User: The target is a bacterial type II toxin-antitoxin system mRNA interferase toxin of the RelE/StbE family.

Target sequence: MMKKIHSSTSFGKDIERLIKRNKDMEKLKSVIRSLARGEKLDQIHRDHKLTGNYYGCRDCHIESDWLLIYKYDEETLFLIRTGTHSDLFKK

Starting minibinder sequence: MSAVERIERLLERLKRALAARGPDLLIDGALFFARIRVRYRELAEAVRRGEIDEREFLRRLRRRVRELIAENPQFADLGEEFIREAFDR

The predicted pose of the binder on its target:
């Protein structure tokens, strides 16, 4: 059973930035599909809950310095942000 | 209306059409349009810097969209509509 997918405007801009950097977007698609199907992510993705400004969200790694910030409920996967640690946490 | 402005409006309309296609195609479709938008922004910047004119802008954008259609035949209808609307009239 596959959840609906919702993405923010910020996520769309994050995607464009990663495309310009020539990142392998198939890696991101693979993880998003797994999350939308409710599948457990492999431990290498280091999936975990976030606190602070992203309370209620989770973080997983597409690559060592390529993060996906997301959340979900029973019906919907919400894609919040994606990018390097610097992209997402540098002011 | 400039070519850049017309392209922006067209992409927004086609993105809404993609949203109606259901979740199986949404991820791939979102990337299909994101790659078009990245390319058109690159080309629009080149026009703004005087490196190419609008005619060359449209020629290069058309070429890129056709490449993306070839790589993503499931979106050929949306990609062909983009080409028809952007380069016709």

All structures and binding outcomes here are computed predictions, not measurements.

What happens with asparagine in place of the binder's Asp24?

Model: The predicted effect is neutral, so the starting design remains the baseline. Either side chain, in the binder's second helix, only grazes target Met2 and Arg33, which suggests that the charge here matters little.

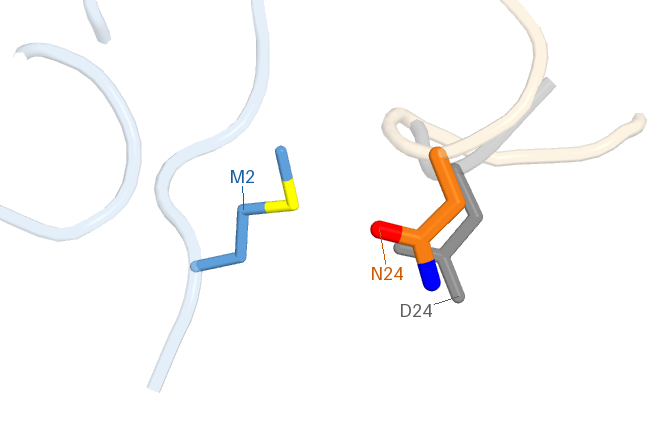
Asparagine (orange) in place of binder Asp24 (gray), with target Met2 (blue). Only one of the repeated predictions is pictured each time, with dashes for its possible hydrogen bonds; the text goes by what most predictions agree on, which may be fewer bonds.

User: What about tryptophan in place of Asp28, in the same helix?

Model: This mutant has a strongly negative predicted effect. Asp28 forms salt bridges with target Lys29 and Arg33, whereas with tryptophan the binder cannot be placed reliably. A bulky, uncharged ring is probably a poor partner for those two positive charges.

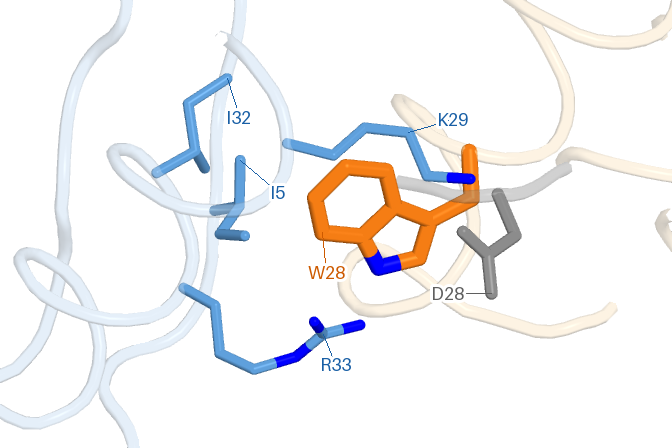
Tryptophan in place of binder Asp28, with target Lys29 and Arg33.

User: And phenylalanine in place of the neighboring Ile27?

Model: The predicted effect is negative. Ile27 rests against target Ile5, Lys29, Ile32 and Arg33; the ring trades Ile5 and Arg33 for target Ile15 and Leu28. Binder Asp28 also loses its salt bridge to target Arg33, and binder Leu31 leaves target Lys29, so the extra bulk may displace its neighbors.

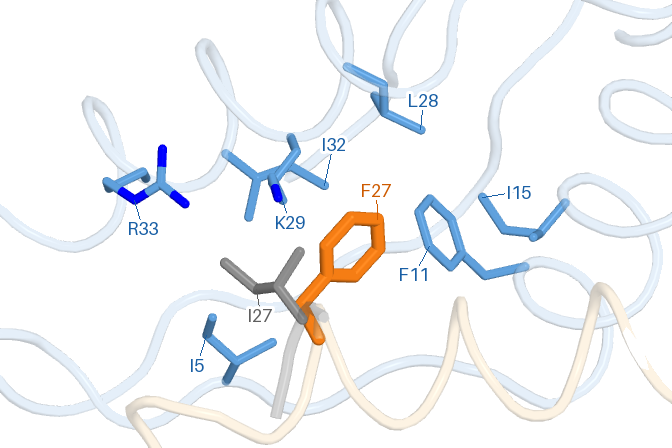
Phenylalanine in place of binder Ile27, with target Ile15, Leu28, Lys29 and Ile32.

User: How does glutamate in place of binder Ala34 fare?

Model: Its predicted effect is strongly negative. Alanine, further along the second helix, just brushes target Ile15 and Ile19, and the mutant has no dependable docked arrangement. A long, charged side chain likely fits badly beside these hydrophobic residues.

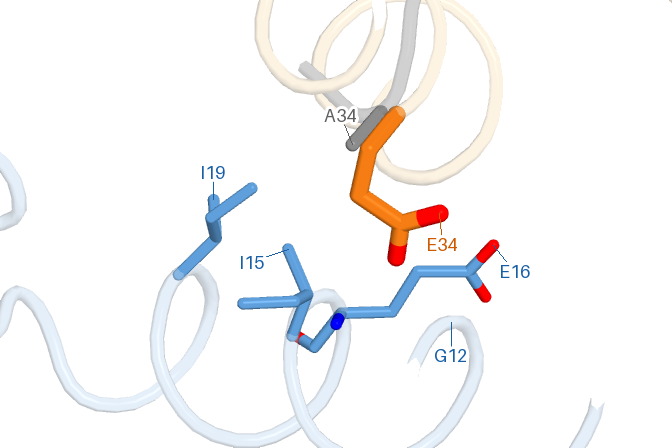
Glutamate in place of binder Ala34, overlaid on the baseline pose with target Ile15 and Ile19.

User: What does tyrosine in place of binder Ile27 do?

Model: The prediction is sharply negative. Tyrosine hydrogen-bonds to the backbone of target Met25 and touches target Leu28, Lys29 and Ile32, but leaves Ile5 and Arg33. Binder Asp28 and Leu31 lose the same contacts as with phenylalanine, again suggesting that an aromatic ring is too large.

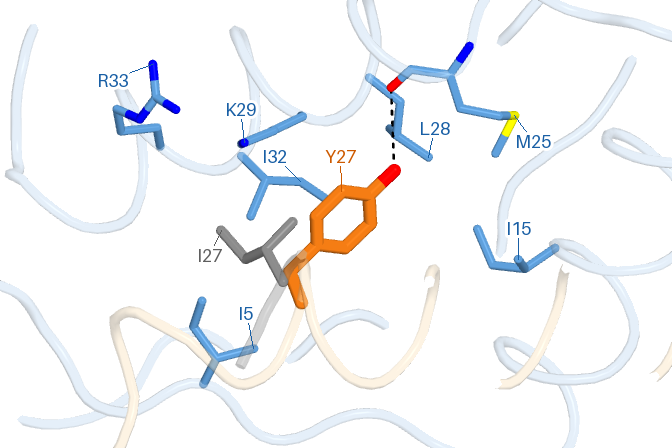
Tyrosine in place of binder Ile27, with target Met25, Leu28, Lys29 and Ile32.

User: And isoleucine in place of binder Leu31?

Model: The predicted effect is positive, and this mutant becomes the baseline. Both isomers lie against target Met25 and Lys29, so the contacts don't explain the gain. Isoleucine branches closer to the backbone, which may suit this surface better.

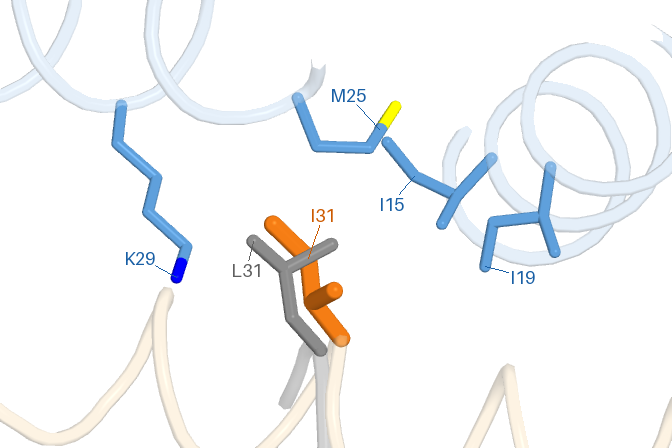
Isoleucine in place of binder Leu31, with target Met25 and Lys29.

User: What about histidine in place of Arg35 and methionine in place of Arg37, both in the binder's second helix?

Model: Together they have a positive predicted effect, and both join Ile31 in the baseline. Histidine keeps the contact with target Ile19; methionine stays against target Glu16 but gives up the salt bridge. Binder Ile31 and Ala34 now settle against target Ile15, although binder Arg41 approaches the similarly charged target Lys13. Closer hydrophobic packing may outweigh the electrostatic costs, but neither edit can be credited alone.

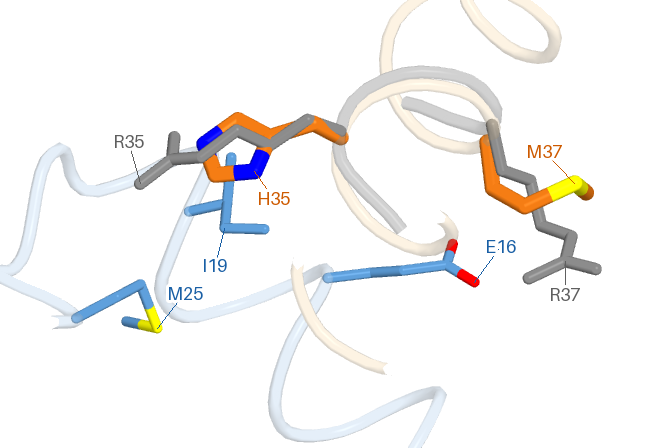
Histidine and methionine in place of binder Arg35 and Arg37, with target Glu16, Ile19 and Met25.

User: How about lysine in place of binder Ala34?

Model: A large negative effect is predicted. Alanine nestles against target Ile15, while lysine leaves the binder's placement uncertain. Since glutamate also fares badly, this spot probably lacks room for a long side chain of either charge.

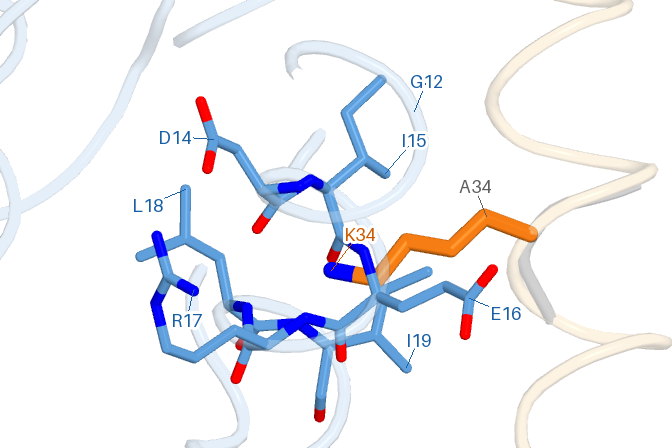
Lysine in place of binder Ala34, overlaid on the baseline pose with target Ile15, Glu16 and Ile19.

User: And methionine in place of binder Arg41?

Model: The predicted effect is strongly negative. Arg41, also in the second helix, forms a salt bridge with target Glu16, which methionine hardly reaches. That bridge appears to be worth more than relief from any repulsion by target Lys13.

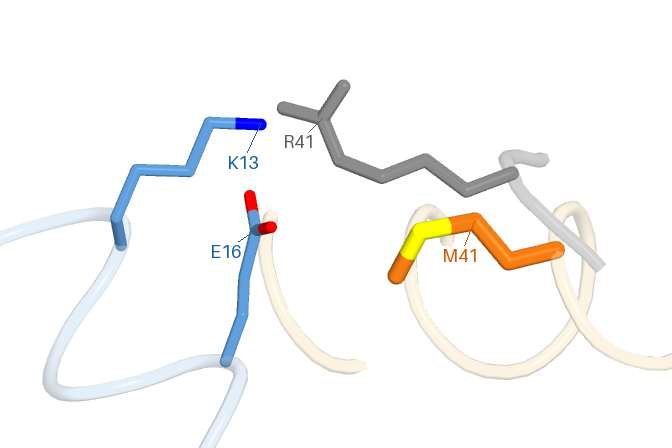
Methionine in place of binder Arg41, with target Lys13 and Glu16.

User: What comes of alanine in place of binder Pro23?

Model: Essentially no change is predicted, and the baseline keeps proline. Both residues meet target Lys4 from early in the second helix, so that contact doesn't seem to require the ring.

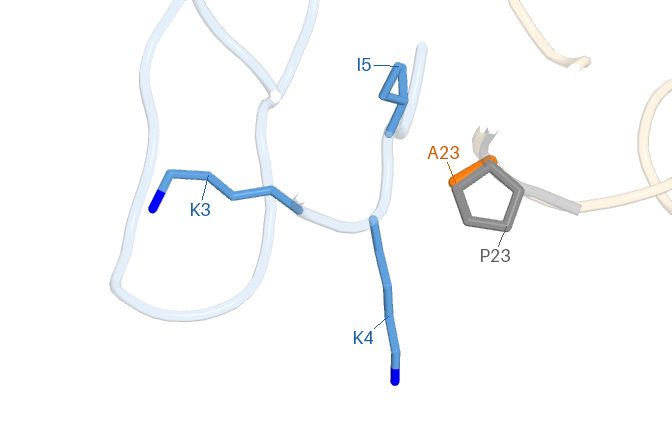
Alanine in place of binder Pro23, with target Lys3, Lys4 and Ile5.

User: Suppose the binder has valine in place of Ile27 and methionine in place of Val38?

Model: For this pair the predicted effect is heavily negative. Position 27 still touches target Lys29 and Ile32, and position 38 target Glu16, Ile19 and Lys20. Elsewhere, binder Pro23 gains target Met2 and Ile5, but binder Asp28 loses its bridge to target Arg33, and binder Ile31 and Ala34 leave target Ile15. The helix may shift, through either edit or both.

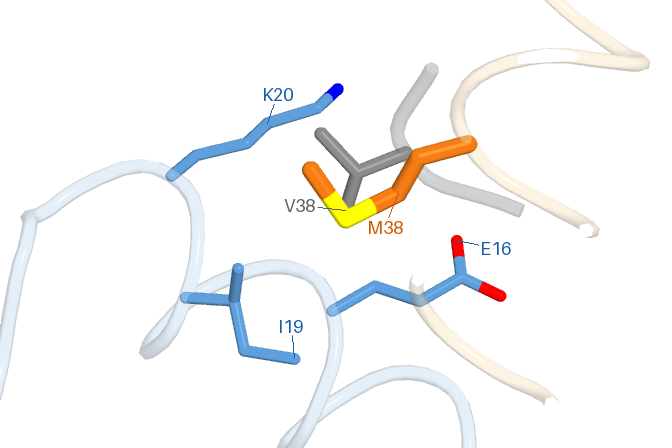
Methionine in place of binder Val38, with target Glu16, Ile19 and Lys20.

User: What about valine in place of binder Pro23, with serine in place of Ala34?

Model: The mutant's predicted effect is strongly negative. Valine gives up target Lys4 and only skims Met2 and Lys3. Serine exchanges a snug contact with target Ile15 for glancing ones, and binder Met37 leaves target Glu16. A hydroxyl may be unwelcome beside the target's Ile15, though the edits aren't separated.

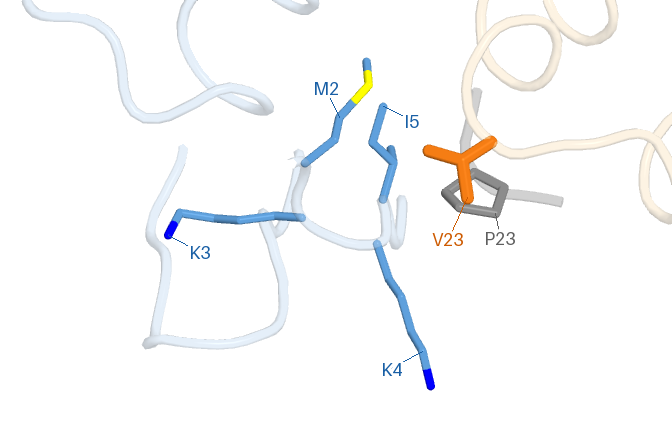
Valine in place of binder Pro23, with target Met2, Lys3 and Lys4.

User: And leucine in place of binder Ile31, with proline in place of Glu54?

Model: The predicted effect is large and negative. Leucine retains target Met25 and Lys29 but loses Ile15, consistent with the earlier preference for isoleucine. Position 54, in the binder's third helix, has no lasting target contact either way, but proline could add a cost by disrupting that helix.

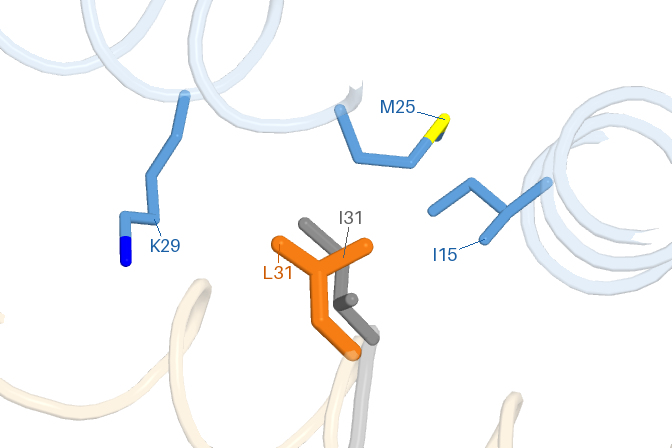
Leucine in place of binder Ile31, with target Ile15, Met25 and Lys29.

User: How does the binder fare with tyrosine in place of Ile31 and glutamate in place of Val38?

Model: The prediction is strongly negative. In the baseline, Ile31 touches target Ile15, Met25 and Lys29, and Val38 touches target Glu16, Ile19 and Lys20; the mutant yields no trustworthy complex. Crowding by the ring or repulsion between glutamate and target Glu16 could each contribute.

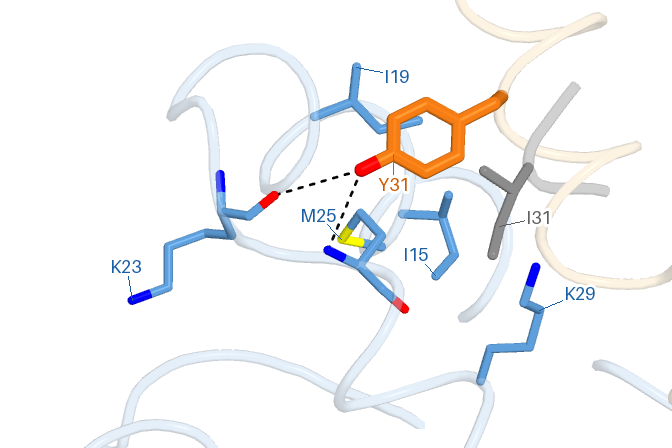
Tyrosine in place of binder Ile31, with target Ile15, Met25 and Lys29.

User: What about glycine in place of binder Asp24 and glutamine in place of Met37?

Model: Their combined predicted effect is negative. Glycine still grazes target Met2, and glutamine still lies against target Glu16. However, binder Asp28 loses its bridge to target Lys29, and binder Ala34 leaves target Ile15. Glycine's flexibility or glutamine's polarity might be responsible.

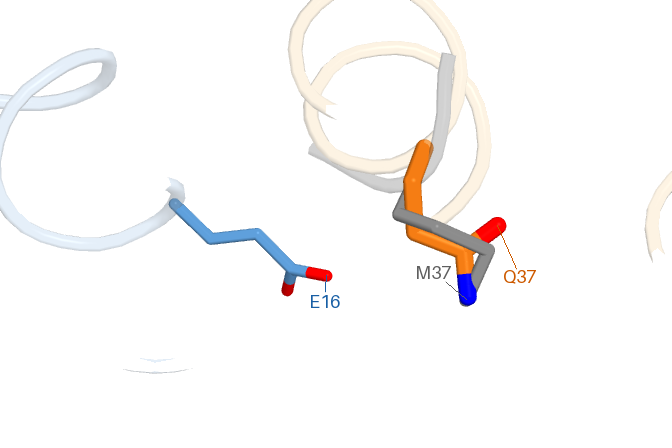
Glutamine in place of binder Met37, with target Glu16.

User: And valine in place of binder Ala30?

Model: A positive effect is predicted, so valine enters the baseline. From the second helix, alanine scarcely reaches target Ile15, whereas valine presses against target Phe11. Covering that aromatic side chain with a small branched hydrophobe plausibly outweighs binder Ile31's lost contact with target Ile15.

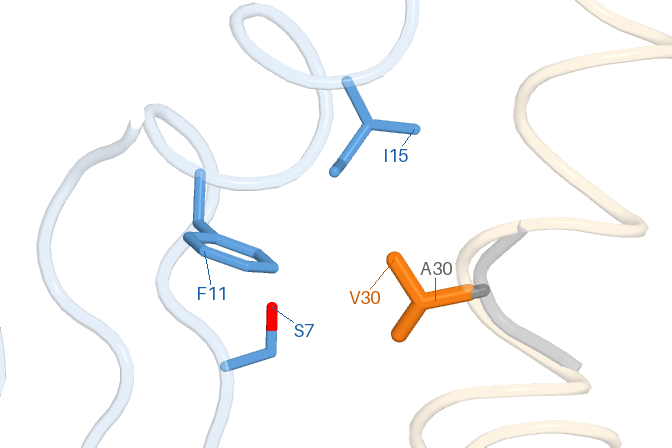
Valine in place of binder Ala30, with target Ser7, Phe11 and Ile15.

User: What happens with valine in place of binder Ile27 and glutamate in place of Met37?

Model: The predicted effect is strongly negative. Valine keeps target Ile32 but exchanges Phe11 and Lys29 for Ile5. Glutamate still touches target Glu16, now putting two negative charges together. Binder Val30 loses target Phe11, while binder Pro23 and Asp24 gain target Ile5 and Met2, respectively. Repulsion and looser packing may both matter.

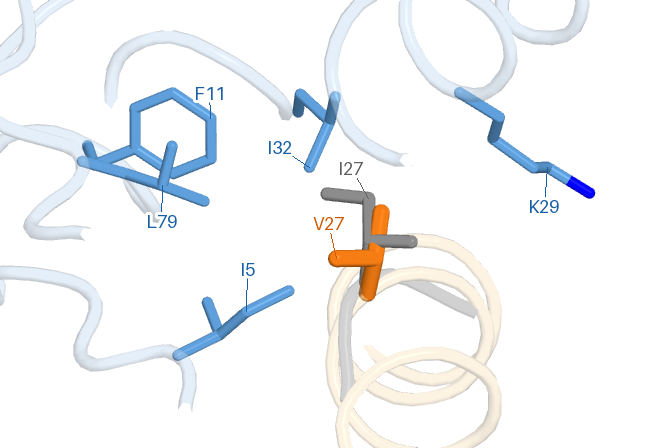
Valine in place of binder Ile27, with target Ile5, Phe11, Lys29 and Ile32.

User: And methionine in place of binder Val30, with glutamine in place of Met37?

Model: This mutant comes out negative in the prediction. Methionine leaves target Phe11 and only brushes Ser7 and Leu79, while glutamine stays against target Glu16. Binder Ala34 loses target Ile15, although binder Pro23 gains target Ile5, and binder Asp24 gains target Met2 and a backbone hydrogen bond to target Arg33. Losing the aromatic contact may hurt, but glutamine could share the blame.

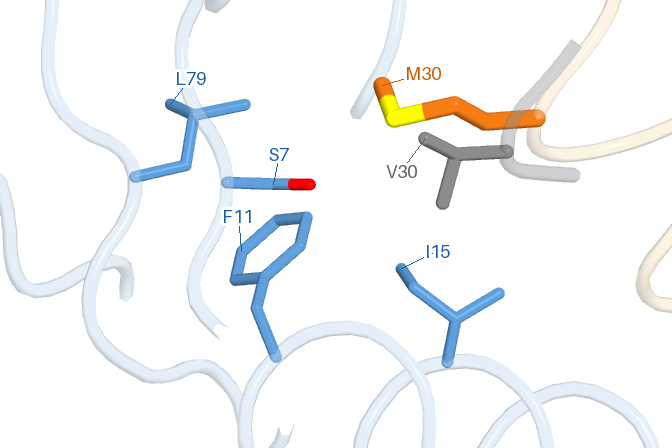
Methionine in place of binder Val30, with target Ser7, Phe11 and Leu79.

User: Which design is best overall?

Model: It is the baseline carrying Val30, Ile31, His35 and Met37. Its predicted improvement over the start is large, and its interface is modelled with confidence.

Final sequence: MSAVERIERLLERLKRALAARGPDLLIDGVIFFAHIMVRYRELAEAVRRGEIDEREFLRRLRRRVRELIAENPQFADLGEEFIREAFDR

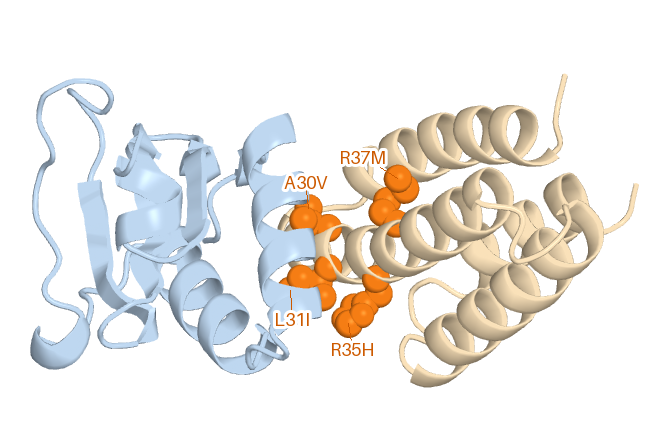
The whole final complex, with the target pale blue, the binder pale orange and side chains that differ from the start as orange spheres.

User: What does this target want from a binder?

Model: The predictions favor one helix with a closely fitted hydrophobic face between two charged anchors. The anchors are an acidic residue at binder position 28, facing target Lys29 and Arg33, and arginine at binder position 41, facing target Glu16.

Along that face, they favor isoleucine at 27 against target Phe11, Lys29 and Ile32, valine at 30 against target Phe11, isoleucine at 31 against target Met25 and Lys29, and a small alanine at 34 against target Ile15. Binder His35 and Met37, favored as a pair, join Val38 in covering target Glu16 and Ile19. Binder Leu26 meets target Ile5 but is never varied, while positions 23 and 24 tolerate alanine and asparagine, respectively.

The predictions disfavor removing either anchor, aromatic rings at 27, and long charged side chains at 34. With less certainty, because the edits come in pairs, they also disfavor valine at 27, methionine at 30, tyrosine at 31, glutamine or glutamate at 37, and methionine or glutamate at 38.